Side-chain swaps in a minibinder against a bacterial mRNA interferase

The surface that the binder covers on this bacterial mRNA interferase is formed mainly by a loop near the N terminus and the strands beside it, and it mixes aromatic, aliphatic and charged side chains. The binder, a 92-residue minibinder, meets it with its second and third helices. All structures and outcomes here are computed, not measured, with each effect drawn from a comparison of predicted interfaces.

Target sequence: MMKENWVYCRGDIYCANLDPVVGSEQGGIRPVIVIQNDTGNKHAPTLIVATVTTRIHKKANMPTHFVIYDNPAFKEASVVQLEQIRTIDKSRIDNYLGKVTPREMVAIEKALSVSLAMEQLKKRPTKHKAKRTKE

Starting binder sequence: MSQKELKKEIAKVMKKLLSDKSDEINKKNIKDVYKLIILIEEYLNSFEEDEDTKLLFRISDAIKKQAKNGDVPFKKVKKLFREFVKNYEKRQ

The two are predicted to dock like this:
């Protein structure tokens, strides 16, 4: 299979080598979920991914986490960590493990929005008024 | 593209892949395999669930497992193509 021509899709789950890392960055060989839009997936040499861990105890209540209990790609309950997102070169990607469902992706997007403060965009007052012109 | 038009194009690519006697992904059919992945992804992301959604999800997953990992024989993936095409043609 030709690695540089593979079709990466948003919501795909891959095994990836995240090493080397620095400090508290999530490292190791582990599942990652592609959260990059498909235009970027097609054209960029990199992917934007969220990391996955099985350490669910103290992290299950964080608003930047989403727990997946029942997806065939995972052997046990797994936490998607939207505070541990990363841009990685496509060469870090190994096996395809599966895909999140559309409903799981919605939950992932909600957690990502918390992590990036994007939910606040709808609550911020705008100083710009819509202009009514005959132009 | 409408859901109906997209379903028609998916069936067309599946029929093309089925007409090839090869039970392997090769240099001649790989572009059609990638096209099919893209079409199914668009279907799954753009429209509300319908009667074909679960089967197309299974097909996309099976294609990727075969094409990326070698986990599923392409002959078994083609079996799923036949199931989809049969359902599609029955509704025409």
């Amino acid at each position: 299979m030709m690695k540089e021509n593979w079709v990466y899709c948003r919501g795909d789950i891959y095994c990836a080598n995240l090493d080397p890392v620095v400090g508290s960055e999530q490292g190791g060989i582990r599942p990652v979920i592609v959260i990059q839009n498909d235009t970027g997936n097609k054209h960029a040499p990199t992917l934007i991914v969220a990391t996955v861990t099985t350490r669910i105890h103290k992290k299950a209540n964080m608003p930047t986490h989403f727990v997946i209990y029942d997806n065939p790609a995972f052997k046990e309950a797994s936490v998607v960590q939207l505070e541990q997102i990363r841009t990685i070169d496509k060469s870090r990607i190994d096996n395809y493990l599966g895909k999140v469902t559309p409903r799981e992706m919605v939950a992932i997007e909600k957690a990502l929005s918390v992590s990036l403060a994007m939910e606040q965009l709808k609550k911020r007052p705008t100083k710009h008024k819509a202009k009514r012109t005959k132009e | 593209m409408s859901q109906k038009e997209l379903k028609k194009e998916i069936a067309k690519v599946m029929k093309k892949l089925l007409s090839d006697k090869s039970d392997e992904i090769n240099k001649k059919n790989i572009k059609d395999v990638y096209k099919l992945i893209i079409l199914i992804e668009e279907y799954l992301n753009s429209f509300e669930e319908d009667e074909d959604t679960k089967l197309l999800f299974r097909i996309s997953d099976a294609i990727k497992k075969q094409a990326k990992n070698g986990d599923v024989p392409f002959k078994k993936v083609k079996k799923l193509f036949r199931e989809f095409v049969k359902n599609y043609e029955k509704r025409q």

On helix 2 of the starting binder, Y34, I37 and I38 gather around target V7, while binder E41 pairs with target K99. On helix 3, binder F57 rests on target K99, and the stretch from binder D61 to N69 covers target W6 and Y96. This design is the first reference. Each variant is made from the current reference and compared with it, and replaces it only if predicted to bind better.

Per the model, the swap K64L on helix 3 probably impairs recognition of the target severely. In the reference, binder K64 lies against target W6 and Y96 and forms a salt bridge with target D12, although it also sits near the like charge of target K99. With leucine, the binder cannot be placed reliably. Leucine offers hydrocarbon to the aromatic rings but nothing to the aspartate, which suggests that the charged tip of the lysine matters.

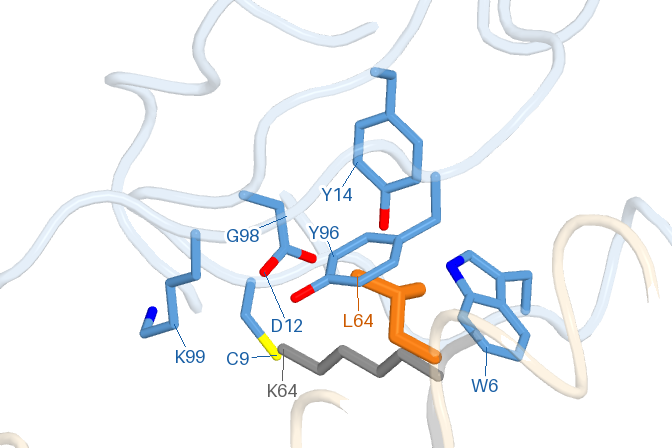
K64L overlaid on the reference pose, with the old side chain in gray, the new one in orange, and target residues including W6, D12 and Y96 in blue. Here and below, any dashes link polar atoms that lie close in one sampled model; the discussion ignores those that don't recur across predictions.

In this model, E49M together with K64F appears to leave the binder far worse at binding the target. Binder E49 sits in a loop and has no consistent partner in the reference, whereas K64F removes the salt bridge to target D12. No dependable complex emerges. Position 64 is the likelier cause, though the paired swaps cannot be separated.

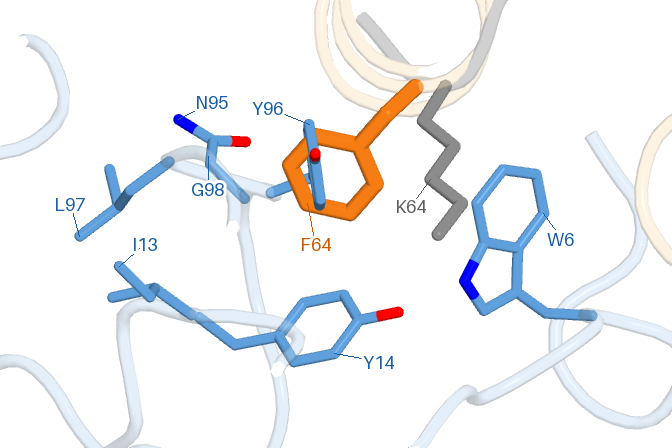
K64F overlaid on the reference pose, near target W6, Y14 and Y96.

For the binder carrying I38K on helix 2, the predicted association with the target is strongly disfavored relative to the reference. Binder I38 normally rests against target V7, and the lysine variant has no well-defined binding position. A plausible reading is that the small nonpolar cluster around the valine suits a branched hydrocarbon, while a charge is costly to shield from water there.

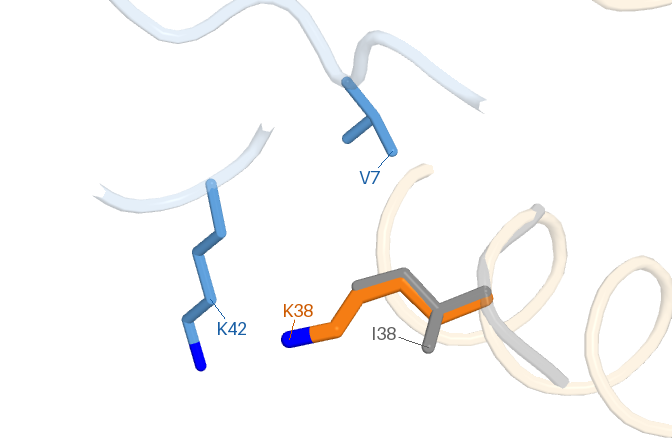
I38K overlaid on the reference pose, with target V7 and K42.

Predicted binding affinity following E41Q on helix 2 turns out higher. Binder E41 lies on target C9 and forms a salt bridge with target K99. Glutamine keeps the C9 contact and hydrogen bonds to the target's K99, D38 and R10 backbone. Nearby, binder N45 gains a hydrogen bond to target D38, and binder F57 reaches target V100 and T101. An amide both donates and accepts hydrogen bonds, so it probably suits a site flanked by opposite charges better than a carboxylate does. E41Q is carried forward.

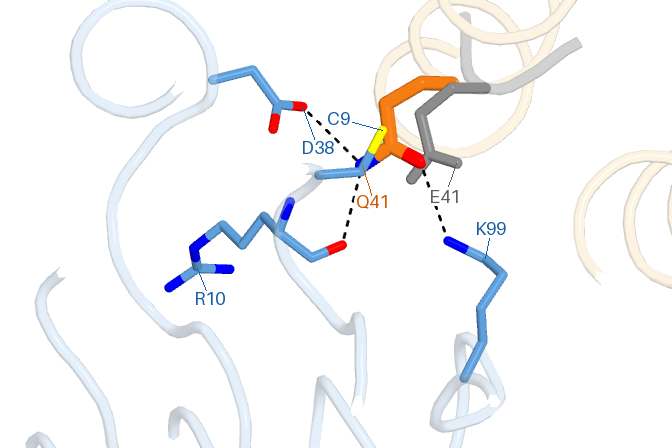
E41Q among target C9, R10, D38 and K99.

D61V on helix 3 is expected to weaken binding greatly. Binder D61 hydrogen bonds to target Y96, whereas valine only grazes target Y96 and K99. The binder shifts, its Y34 and A67 lose contact with target W6, and its K64 no longer presses against target D12. In this reference, the aspartate's hydrogen bond may help hold the helices in position. D61 stays in the reference.

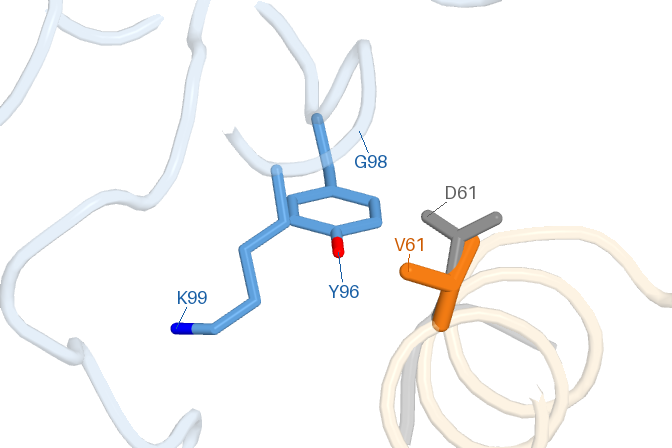
D61V beside target Y96, G98 and K99.

With L44A present on helix 2, the binder's hold on the target is predicted to loosen. Binder L44 only brushes target K99, and alanine makes no lasting contact. Binder F57 also loses its contact with target V100. Since so little direct contact is at stake, bulk at position 44 may act indirectly, by supporting neighboring side chains. The swap is dropped.

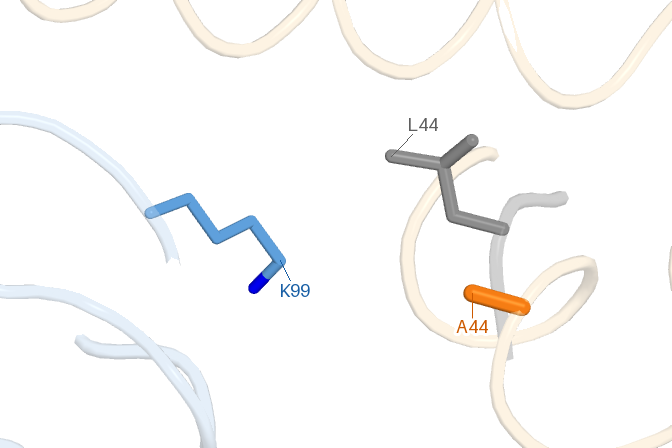
L44A beside target K99.

Per the model, L44V combined with K68Y on helix 3 probably enhances recognition of the target. Binder V44, like the alanine before it, has no persistent target contact, though it retains more bulk. Binder Y68 lies against target W6 and Y96, as the lysine did. Binder N69 regains packing against target Y96, while binder Q41 loses its hydrogen bond to target K99 and binder K64 again sits near that positive charge. A broad ring may fit the target's aromatic pair better than a flexible lysine, but neither swap can be credited alone. Both join E41Q in the reference.

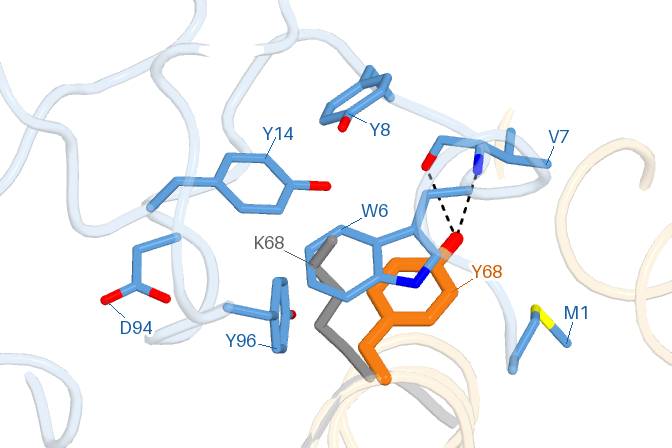
K68Y with target residues including W6, Y14, D94 and Y96.

In this model, K64H with Y68M appears to leave the binder much worse at binding the target. Binder H64 touches target W6 and Y96, but its link to target D12 is a hydrogen bond in place of a salt bridge. It also lacks the hydrogen bond that the lysine makes to the target V7 backbone in this reference. Binder M68 keeps target W6 and Y96 and adds Y14, while binder Y34 loses target N5. The shorter, mostly neutral histidine is probably a poor substitute for lysine, and losing the ring at position 68 may add to the cost.

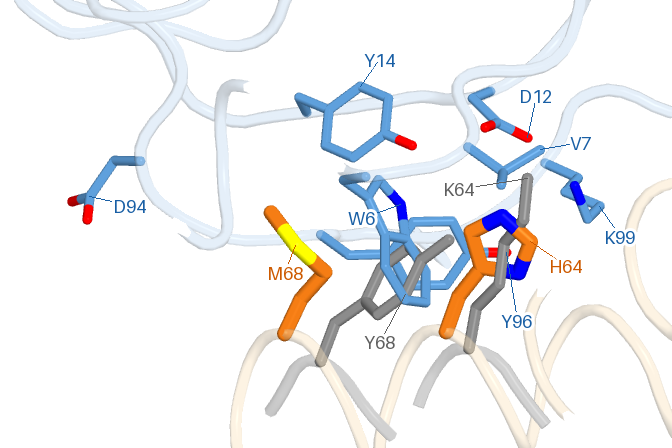
K64H and Y68M with target residues including W6, V7, D12, Y14 and Y96.

For the binder carrying K64L, now alongside the retained swaps, the computed association is heavily disfavored relative to the reference. Leucine can form neither the salt bridge to target D12 nor the hydrogen bond to the target V7 backbone, and the binder's placement is again uncertain. The gains elsewhere apparently do not make the lysine dispensable.

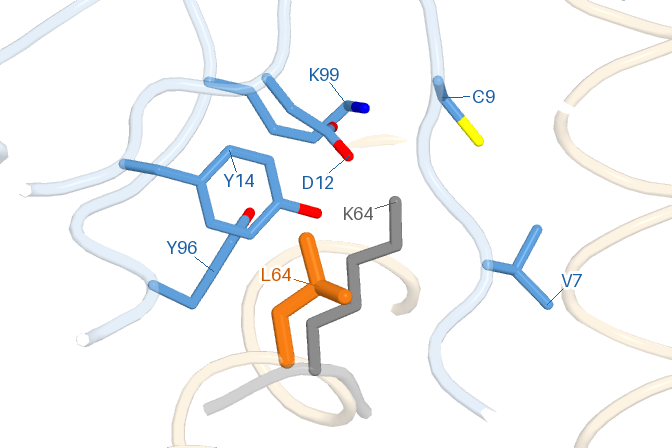
K64L overlaid on the reference pose, near target V7, D12, Y96 and K99.

Modelled affinity following Q41R and Y68H turns out far lower. Binder R41 keeps the hydrogen bond to the target R10 backbone and forms a salt bridge with target D38. Binder H68 touches target K3, W6, Y14, N95 and Y96 and hydrogen bonds to the Y96 backbone. Other contacts appear too, although binder F57 loses target P102, and on balance the contacts do not explain the result. A long cation near target R10 and K99 may be unfavorable, but this variant does not isolate that effect.

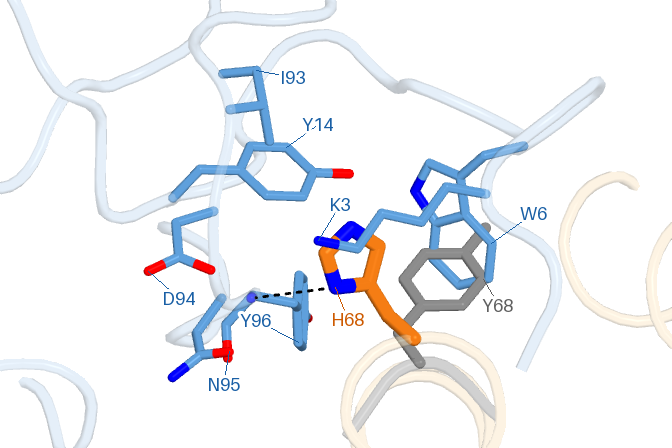
Y68H with target residues including K3, W6, Y14, N95 and Y96.

N45H on helix 2, paired with K64Y, is expected to weaken binding sharply. Binder N45 makes only glancing contact with target D38 in this reference, while binder K64 ties together target D12 and the V7 backbone. The variant yields no trustworthy arrangement of the two proteins. Replacing the lysine with a bulky neutral ring is the more probable cause, in line with the earlier swaps at that position.

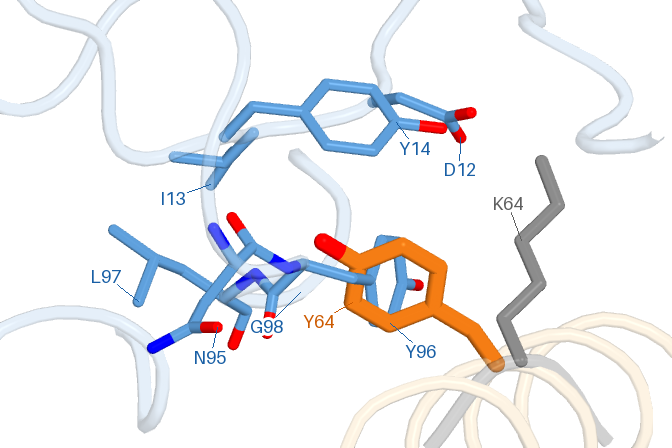
K64Y overlaid on the reference pose, near target D12, Y14 and Y96.

With Q41E restoring the original glutamate, the binder's modelled hold on the target loosens. Binder E41 stays on target C9 and recovers the salt bridge to target K99, but it gives up the hydrogen bonds to target D38 and the R10 backbone and brings a negative charge close to target D12. Binder F57 also loses target P102. The reversal supports the inference that a neutral amide is worth more here than the salt bridge, and Q41 stays.

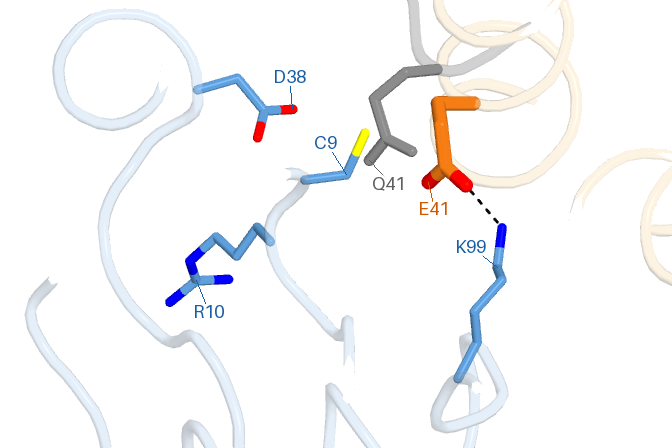
Q41E among target C9, R10, D38 and K99.

Per the model, D61V, made this time in the reference containing V44 and Y68, probably enhances recognition of the target. Valine again gives up the hydrogen bond to target Y96 and only skims target Y96, G98 and K99. Now, however, binder Q41 regains its hydrogen bond to target K99, binder V44 reaches target P102, and binder Y68 hydrogen bonds to the target D94 backbone. Binder K64 also ceases to crowd the charge of target K99.

The same swap was strongly unfavorable earlier, and the two backgrounds differ only by L44V and K68Y. One interpretation is that those residues steady the binder enough for it to settle more favorably once the aspartate is gone. D61V is carried forward.

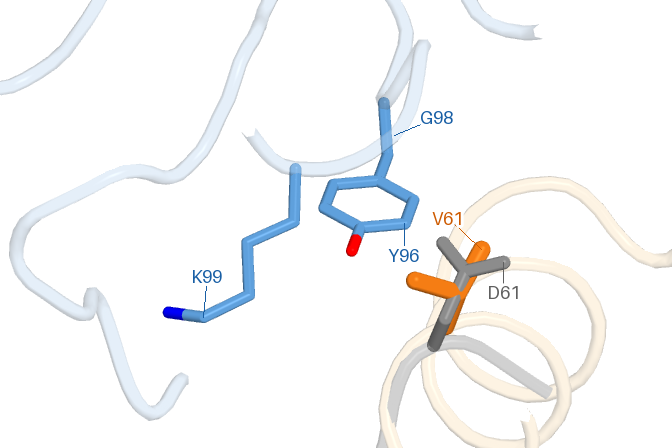
D61V with target Y96, G98 and K99.

In this model, K64S with Y68L appears to leave the binder far poorer at binding the target. Binder Y68 now spans target K3, W6, D94, N95 and Y96, and leucine has neither its ring nor its hydroxyl. Serine at binder position 64 is uncharged and probably too short to reach target D12. The complex is too uncertain to show new contacts, and either loss could contribute.

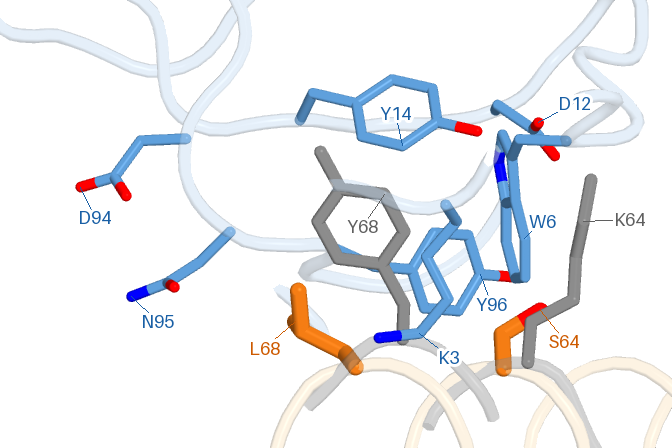
Y68L and K64S overlaid on the reference pose, near target W6, D12, D94 and Y96.

For the binder carrying Q41I and Y68M, the predicted association is strongly disfavored relative to the reference. Isoleucine cannot reproduce the glutamine's hydrogen bonds to target R10, D38 and K99, and methionine cannot replace the tyrosine's bond to the target D94 backbone. No convincing binding mode is found. The cost cannot be divided between the swaps, but keeping binder K64 is evidently not sufficient.

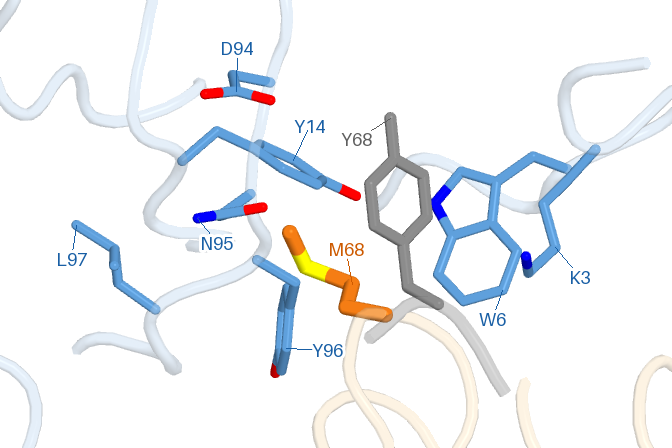
Y68M overlaid on the reference pose, near target K3, W6, D94 and Y96.

Computed affinity following S60D and K64Y, both on helix 3, turns out much lower. Binder S60 lightly touches target Y96 and K99 in the reference. An aspartate there could in principle attract that lysine, but the variant has no reliable geometry in which to check this. Any such benefit fails to offset what is probably the main loss, the salt bridge from binder K64 to target D12.

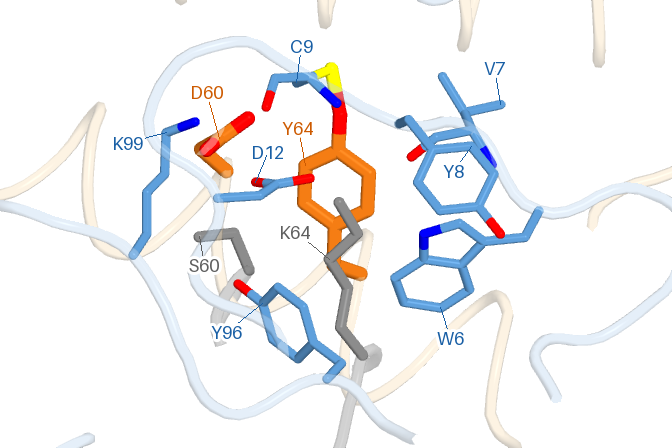
K64Y and S60D with target residues including W6, D12, Y96 and K99.

K64I alone is expected to weaken binding drastically. Isoleucine removes the amino group that engages target D12 and the V7 backbone, and the model cannot settle on a position for the binder. As with leucine, a nonpolar side chain beside target W6 and Y96 seems unable to stand in for those polar contacts.

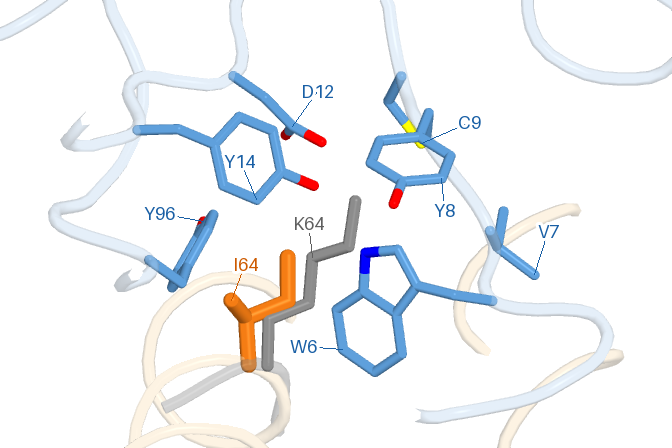
K64I overlaid on the reference pose, near target W6, V7, D12 and Y96.

With K64P present, the binder's hold on the target is predicted to loosen greatly. Proline lacks the charge and reach with which the lysine engages target W6, V7, D12 and Y96, and no credible complex results. It may also distort helix 3, although the other swaps at this position suggest that losing the lysine is enough.

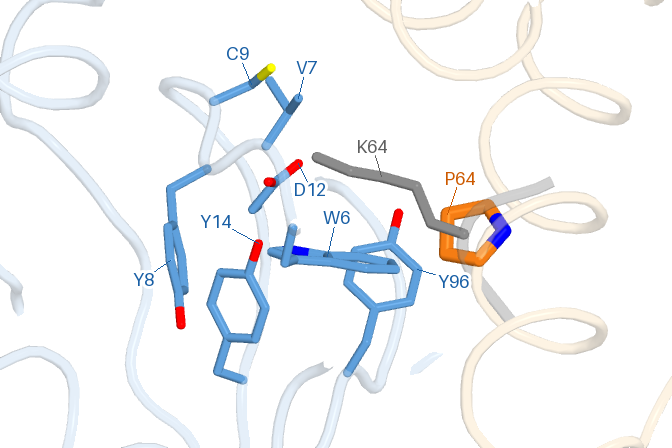
K64P with target residues including W6, V7, D12 and Y96.

Per the model, Y68H alone probably leaves recognition of the target intact. Binder H68 keeps contact with target W6, N95 and Y96 but loses target K3 and D94, including the backbone hydrogen bond. This suggests that a ring against the aromatic pair matters more than the tyrosine's hydroxyl. It also points toward Q41R as the harmful partner in the earlier pairing with Y68H, although that variant lacked V61. With no clear gain, the reference keeps Y68.

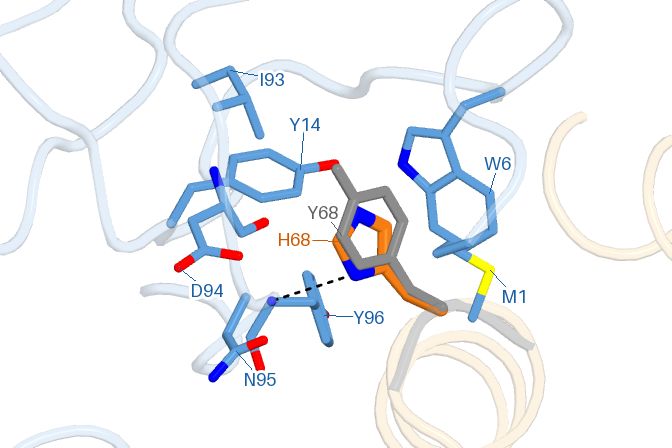
Y68H with target residues including W6, D94, N95 and Y96.

The best design overall carries E41Q, L44V, D61V and K68Y. It is predicted to bind far better than the starting design, and its interface is modelled with confidence.

Final binder sequence: MSQKELKKEIAKVMKKLLSDKSDEINKKNIKDVYKLIILIQEYVNSFEEDEDTKLLFRISVAIKKQAYNGDVPFKKVKKLFREFVKNYEKRQ

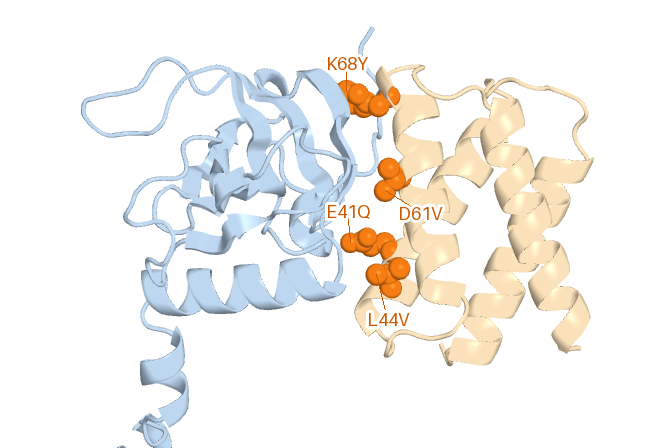
The whole final complex, with the target in pale blue, the binder in pale orange, and the side chains that differ from the start as orange spheres.

Against this target, the predictions most consistently favor lysine at binder position 64, where its chain lies along target W6 and Y96 and its tip engages target D12 and the V7 backbone. Every variant that replaces it, alone or with another swap, fares far worse. At binder position 41 they favor glutamine, a neutral donor and acceptor for target R10, D38 and K99. At binder position 68 they lean toward a ring over target W6 and Y96, with tyrosine and histidine about equal. Methionine and leucine there, like arginine and isoleucine at position 41, appear only in unfavorable pairs, so the case against each is less direct.

Around these positions, the favored interface keeps binder Y34, I37 and I38 clustered on target V7, binder F57 along target K99 to P102, and binder E49 paired with target R103. The predictions argue against lysine at binder position 38, glutamate at 41 and trimming position 44 to alanine. They favor valine at binder position 61 only in the design that already has V44 and Y68, so its hydrogen bond to target Y96 is best given up only when the surrounding interface can support the change.